# Shaping a minibinder for a fungal cyclin

The surface covered by the binder lay on a cyclin from the Colletotrichum acutatum species complex. It was formed by several helices and neighbouring loops, with aromatic side chains set among polar and charged ones.

Target sequence: MPDMSRFPDGIREMRPDIVRHLQVAHAMLGLLPETLFLSVNIVDRFCCEQSFCGEAYYKLIGCTALWIASKYIEAKGRVPSLKRLMQFIPEGYYRDERFFIRLEMDILTELK

Starting binder, 89 residues in three helices: MARRELREARRIYRRIQRLLEGAARRTRSRRMRRRLRRLARMYNSYFSWLARRVRGGRSLGALSPESALDRMEVGLRDVEELVARVRRR

All structures and outcomes described here were computed, and binding was never measured. Each candidate was built on the running best, initially the starting design, and compared with it.

## Candidate 1

The first candidate changed S to R at position 67, E to Q at 73 and V to F at 74, and probably lost affinity according to the prediction. All three sites lay in the binder's third helix. Neither this variant nor the starting design could be placed reliably on the target, so contacts offered no explanation.

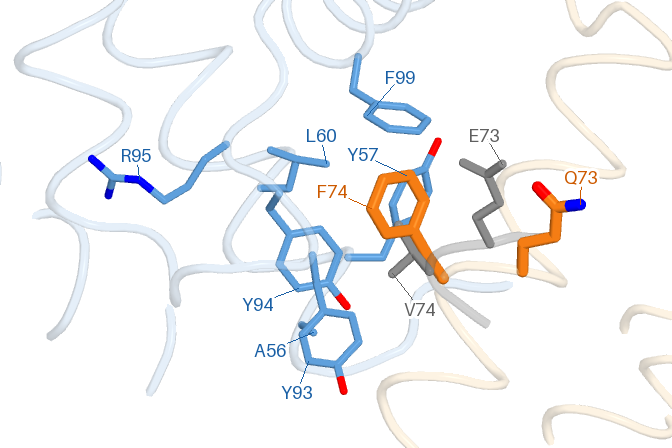
V to F at 74 and E to Q at 73 near target Y57, Y93 and F99, with old side chains gray, new ones orange and target residues blue. Here and below, any dashes link polar atoms that lie close in one sampled model; the description keeps to bonds found in a majority of the models.

## Candidate 2

With R to W at position 38 and E to W at 66, the modelled binder bound less favorably than the running best. Large aromatic rings replaced charges in the second and third helices, but no definite binding arrangement emerged.

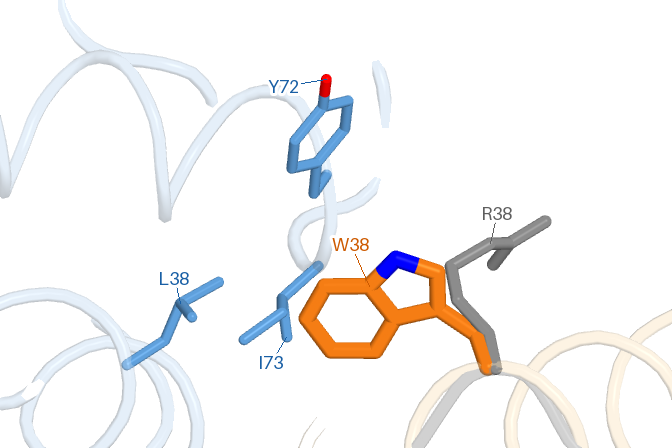
R to W at 38, with the old binder overlaid on the new pose, near target L38, Y72 and I73.

## Candidate 3

Once M to Q at position 42, D to V at 78 and E to Q at 81 were made, the predicted grip loosened. The second helix gained a polar group and the third lost two negative charges. The binder's placement remained uncertain.

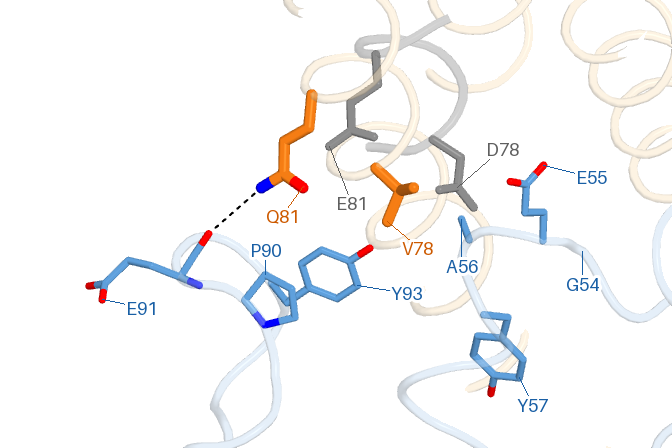
D to V at 78 and E to Q at 81 near target E55, A56 and Y93.

## Candidate 4

Changing D to E at position 70 and R to E at 85 gave a probable fall in computed affinity. Both lay in the third helix, where one lengthened an acid and the other reversed a charge. There were no dependable contacts to interpret.

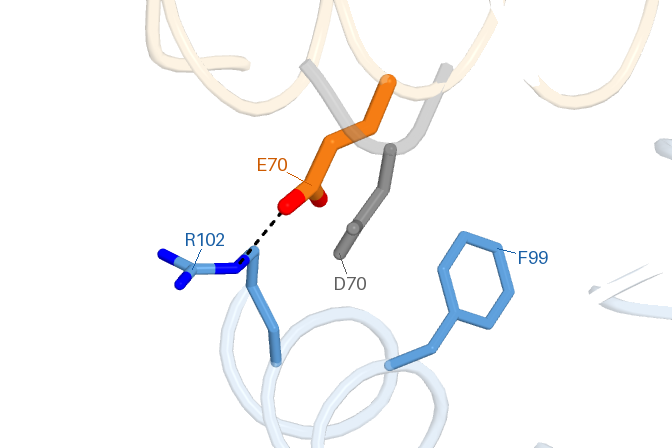
D to E at 70 beside target F99 and R102.

## Candidate 5

In the modelled complex, A to G at position 2 with L to I at 63 bound about as favorably as the running best. These modest loop substitutions removed a methyl group and shifted a branch point. They left the binding site unresolved and were not kept.

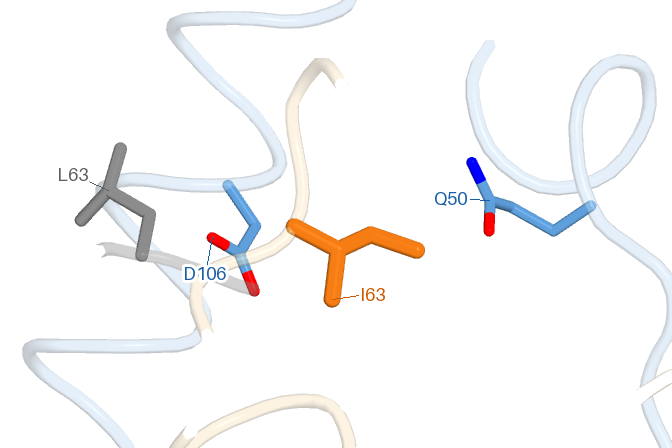
L to I at 63, with the old binder overlaid on the new pose, near target Q50 and D106.

## Candidate 6

After S to R at position 67 and E to Y at 73, the binder was expected to hold the target more loosely. The third helix became bulkier and more positive without acquiring an identifiable docking site.

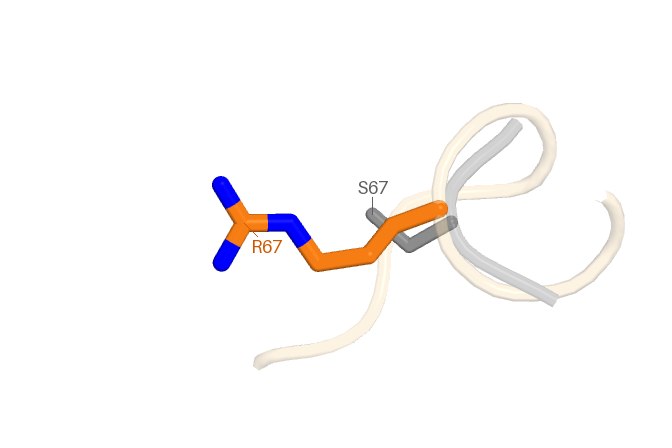
S to R at 67, with the old binder overlaid on the new pose and no target residue close enough to draw.

## Candidate 7

For R to F at position 38 and Y to Q at 43, the prediction pointed to lower affinity. The second helix gained a ring at one site and lost one at the other. With the placement still doubtful, the cause was unclear.

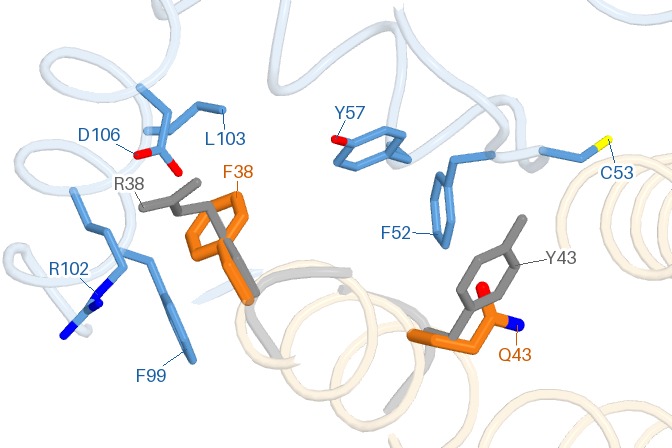
R to F at 38 and Y to Q at 43, with the old binder overlaid on the new pose, near target F52, Y57 and F99.

## Candidate 8

The variant with E to N at position 66, R to A at 71 and E to D at 81 bound less favorably in the model. Three side chains of the third helix were shortened, two losing their charge, and no trustworthy interface appeared.

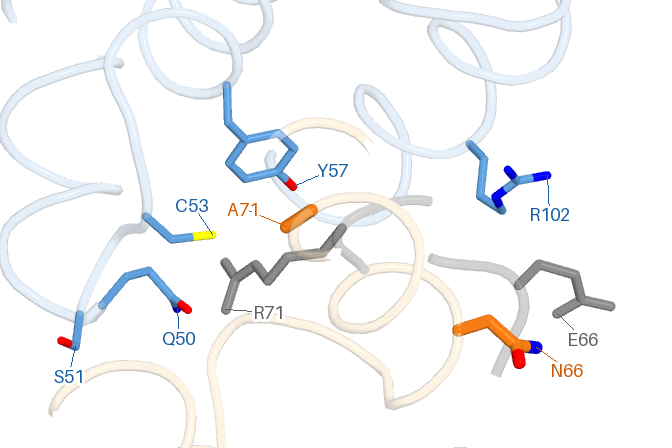
R to A at 71 and E to N at 66 near target Q50, Y57 and R102.

## Candidate 9

Making L to I at position 63 and D to M at 70 weakened the predicted hold. The loop substitution had been tolerated in candidate 5, so suspicion fell on losing the third helix's acid, although no reliable contacts could confirm this.

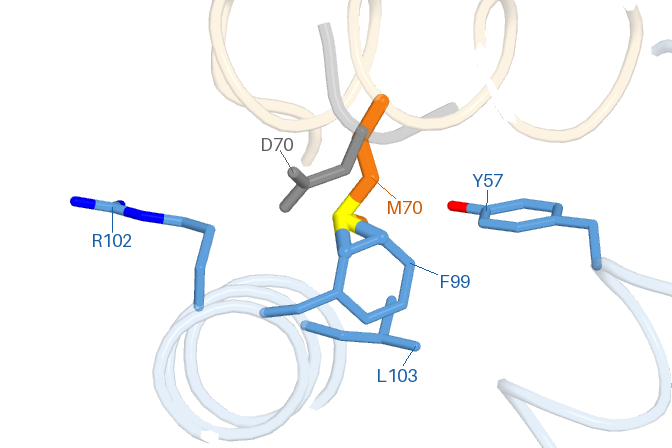
D to M at 70 near target Y57, F99 and R102.

## Candidate 10

Pairing S to R at position 67 with E to N at 73 probably cost affinity in the prediction. The binder again lacked a settled position. Every candidate that placed R at 67 while removing E73 had fared worse, but the two effects were never separated.

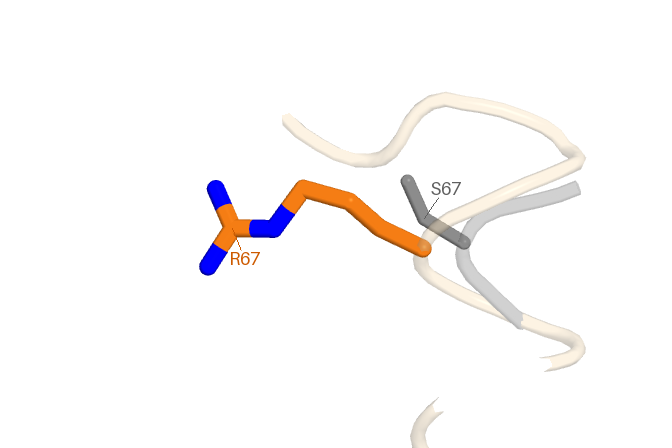
S to R at 67, with the old binder overlaid on the new pose and no target residue within drawing range.

## Candidate 11

With Y to S at position 43, L to D at 63 and R to A at 77, computed binding was less favorable. Side chains shrank in the second and third helices, and a charge replaced a hydrophobic loop residue. The model offered no firm interface to explain the result.

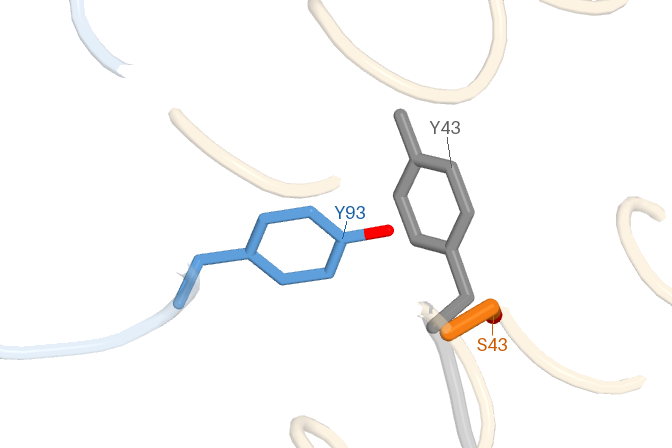
Y to S at 43, with the old binder overlaid on the new pose, near target Y93.

## Candidate 12

Once Y to F at position 46, R to A at 77 and D to E at 78 were made, the binder was predicted to grip more tightly. It also took up a defined position. In the second helix, binder F46 rested against target F52. In the third, binder A77 met target Y93, while binder E78 lay against target A56 and hydrogen-bonded to its backbone, despite the like charge of nearby target E55.

Shedding a hydroxyl and a long charged side chain plausibly suited these aromatic surfaces. No single substitution could claim the gain, and A77 had not been enough to rescue candidate 11. All three were carried forward in the new running best.

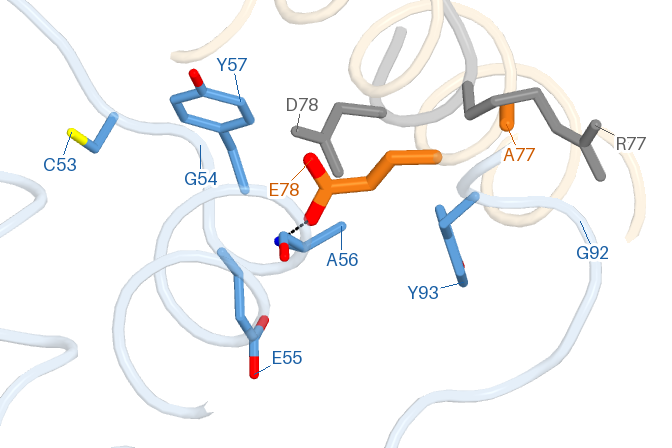
D to E at 78 and R to A at 77 near target E55, A56 and Y93.

## Candidate 13

The combination of E to Y at position 66, A to K at 77 and E to N at 78 brought a large predicted loss of affinity. These third-helix sites had touched target R102, Y93 and A56, respectively, but the variant could no longer be located with confidence. Removing the acid beside R102, crowding Y93 or shortening the reach to the A56 backbone could each have contributed. The running best was retained.

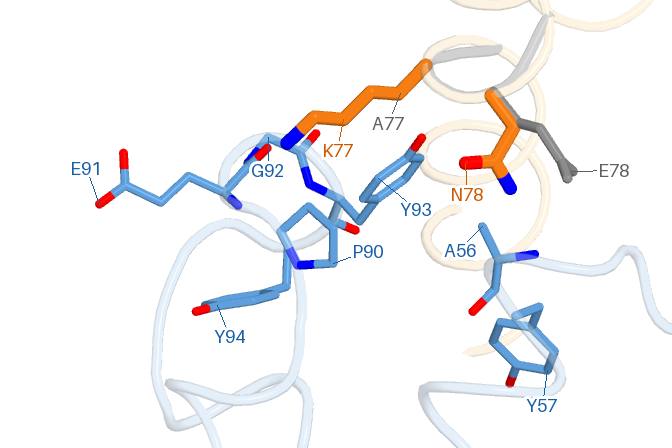
E to N at 78 and A to K at 77, overlaid on the earlier pose, near target A56 and Y93.

## Candidate 14

In the modelled complex, Y to T at position 43 with L to I at 63 bound far more favorably. Binder Y43, in the second helix, had leaned on target F52, whereas T43 only grazed target C53. The loop residue at 63 exchanged a faint contact with target D106 for one with Q50.

The larger changes occurred elsewhere. Binder R35 formed a salt bridge with target E55, and binder R38 and M42 reached target G10 and M14, respectively, although binder R71 lost a hydrogen bond to the target F52 backbone. Removing the bulky ring may have let the second helix settle closer, but neither substitution was tested alone. Both entered the running best.

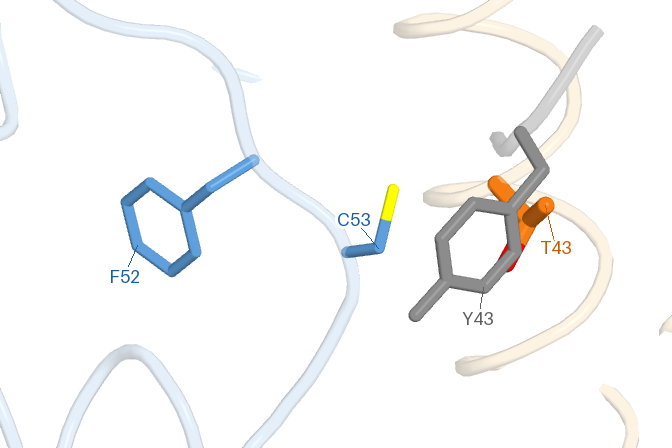
Y to T at 43 beside target F52 and C53.

## Candidate 15

After F to L at position 46 and V to R at 74, the expected grip was far looser. Binder F46 had covered target S51, F52 and C53, while binder V74 had nestled among target A56, Y57, L60, Y93 and F99. The variant had no dependable placement. Forcing a long, charged side chain into that hydrophobic pocket was a likely cause, though losing the ring at 46 may also have mattered. Neither substitution was kept.

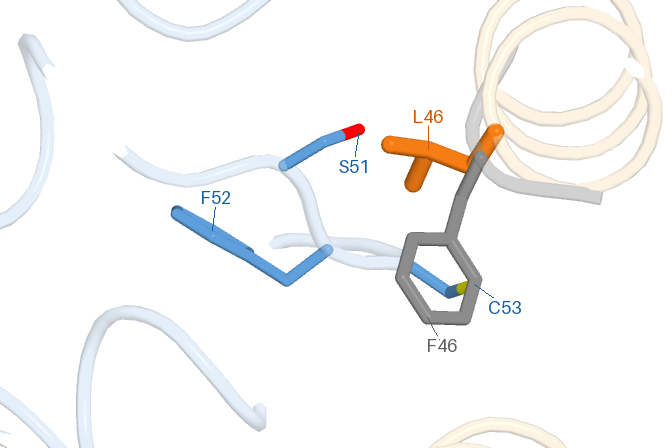
F to L at 46, overlaid on the earlier pose, near target S51, F52 and C53.

## Candidate 16

Changing R to Y at position 35, F to Y at 46 and E to W at 66 sharply lowered predicted affinity. Binder R35 and E66 had formed salt bridges with target E55 and R102, respectively, which neutral rings could not replace. Position 46 also regained its hydroxyl where it had faced target S51 to C53. Any of these might explain why the defined arrangement disappeared, and the running best stood.

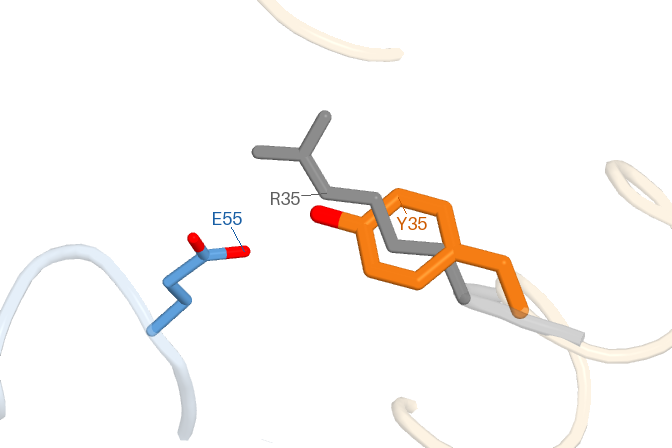
R to Y at 35, overlaid on the earlier pose, beside target E55.

## Candidate 17

With A to S at position 62 and V to A at 79, the modelled binder bound far more favorably. Binder A62, in the loop before the third helix, had only brushed target D106 and E110. S62 hydrogen-bonded to target Q50 and E110 and sat against T109 and E110, while binder T43 settled more firmly onto target C53.

A small hydroxyl group appeared well matched to this polar patch. Position 79, in the third helix, made no lasting target contact in either form, but an indirect contribution could not be excluded. Both substitutions were carried forward.

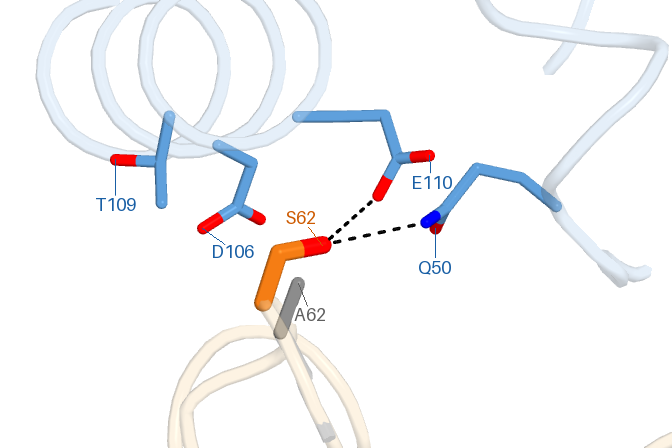
A to S at 62 near target Q50, T109 and E110.

## Candidate 18

Once M to A at position 42 and E to D at 78 were made, the predicted hold was far weaker. Binder M42 had spanned target M14, F52 and G54, whereas A42 touched only C53. Binder D78 kept the backbone hydrogen bonds to target E55 and A56 and avoided the close approach of like charges, but no longer lay against G54 and E55.

Binder T43 also left target C53, binder S62 lost its hydrogen bond to target Q50, and binder R71 left target F52. The two shorter side chains probably filled the interface less well, so that neighbouring contacts slipped. Neither was kept.

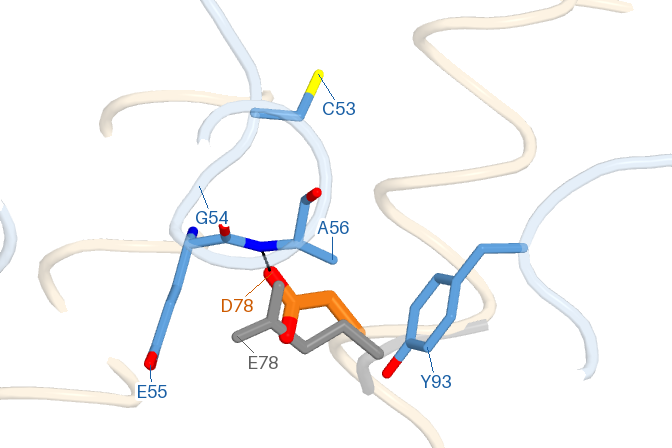
E to D at 78 near target G54, E55 and A56.

## The resulting design

Candidate 17 was the best overall, combining its substitutions with those of candidates 12 and 14. It had a confidently modelled interface and was predicted to bind far better than the starting design.

Final sequence: MARRELREARRIYRRIQRLLEGAARRTRSRRMRRRLRRLARMTNSFFSWLARRVRGGRSLGSISPESALDRMEVGLAEAEELVARVRRR

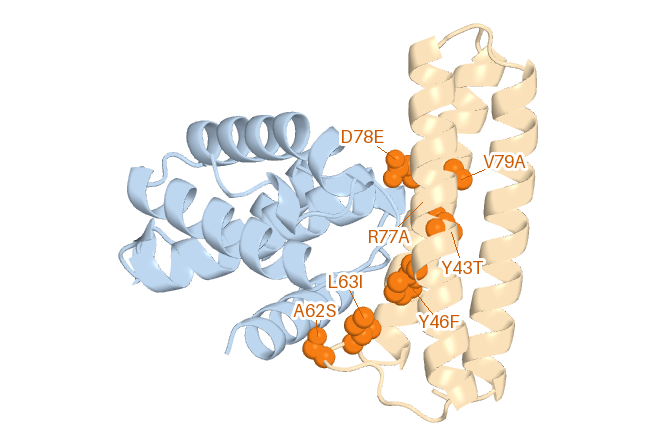
The whole final complex, with the target pale blue, the binder pale orange and side chains that differ from the start as orange spheres.

## What the target wants from a binder

The predictions favored a hydrophobic centre: a compact V at binder position 74 in the pocket lined by target Y57, L60, Y93 and F99, F at 46 against target S51 to C53, and a long M at 42 reaching target M14 and F52. Small side chains, T at 43 and A at 77, fitted beside target C53 and Y93, respectively.

Around that centre, they favored complementary polar groups. Binder R35 and R38 paired with target E55, and R38 also with target E13. Binder E66 and D70 faced target R102. Hydrogen bonds ran from binder S62 to target Q50 and E110, from binder S67 to target D106, from binder R71 to target Q50, Y57 and the S51 backbone, and from binder E78 to the backbone of target E55 and A56.

The predictions disfavored candidates that put a charge at 74, restored a long side chain at 77, shortened 42, 46 or 78, or replaced the charges at 35 and 66 with rings. Because substitutions always came in groups, these preferences were inferences from combinations and their modelled contacts.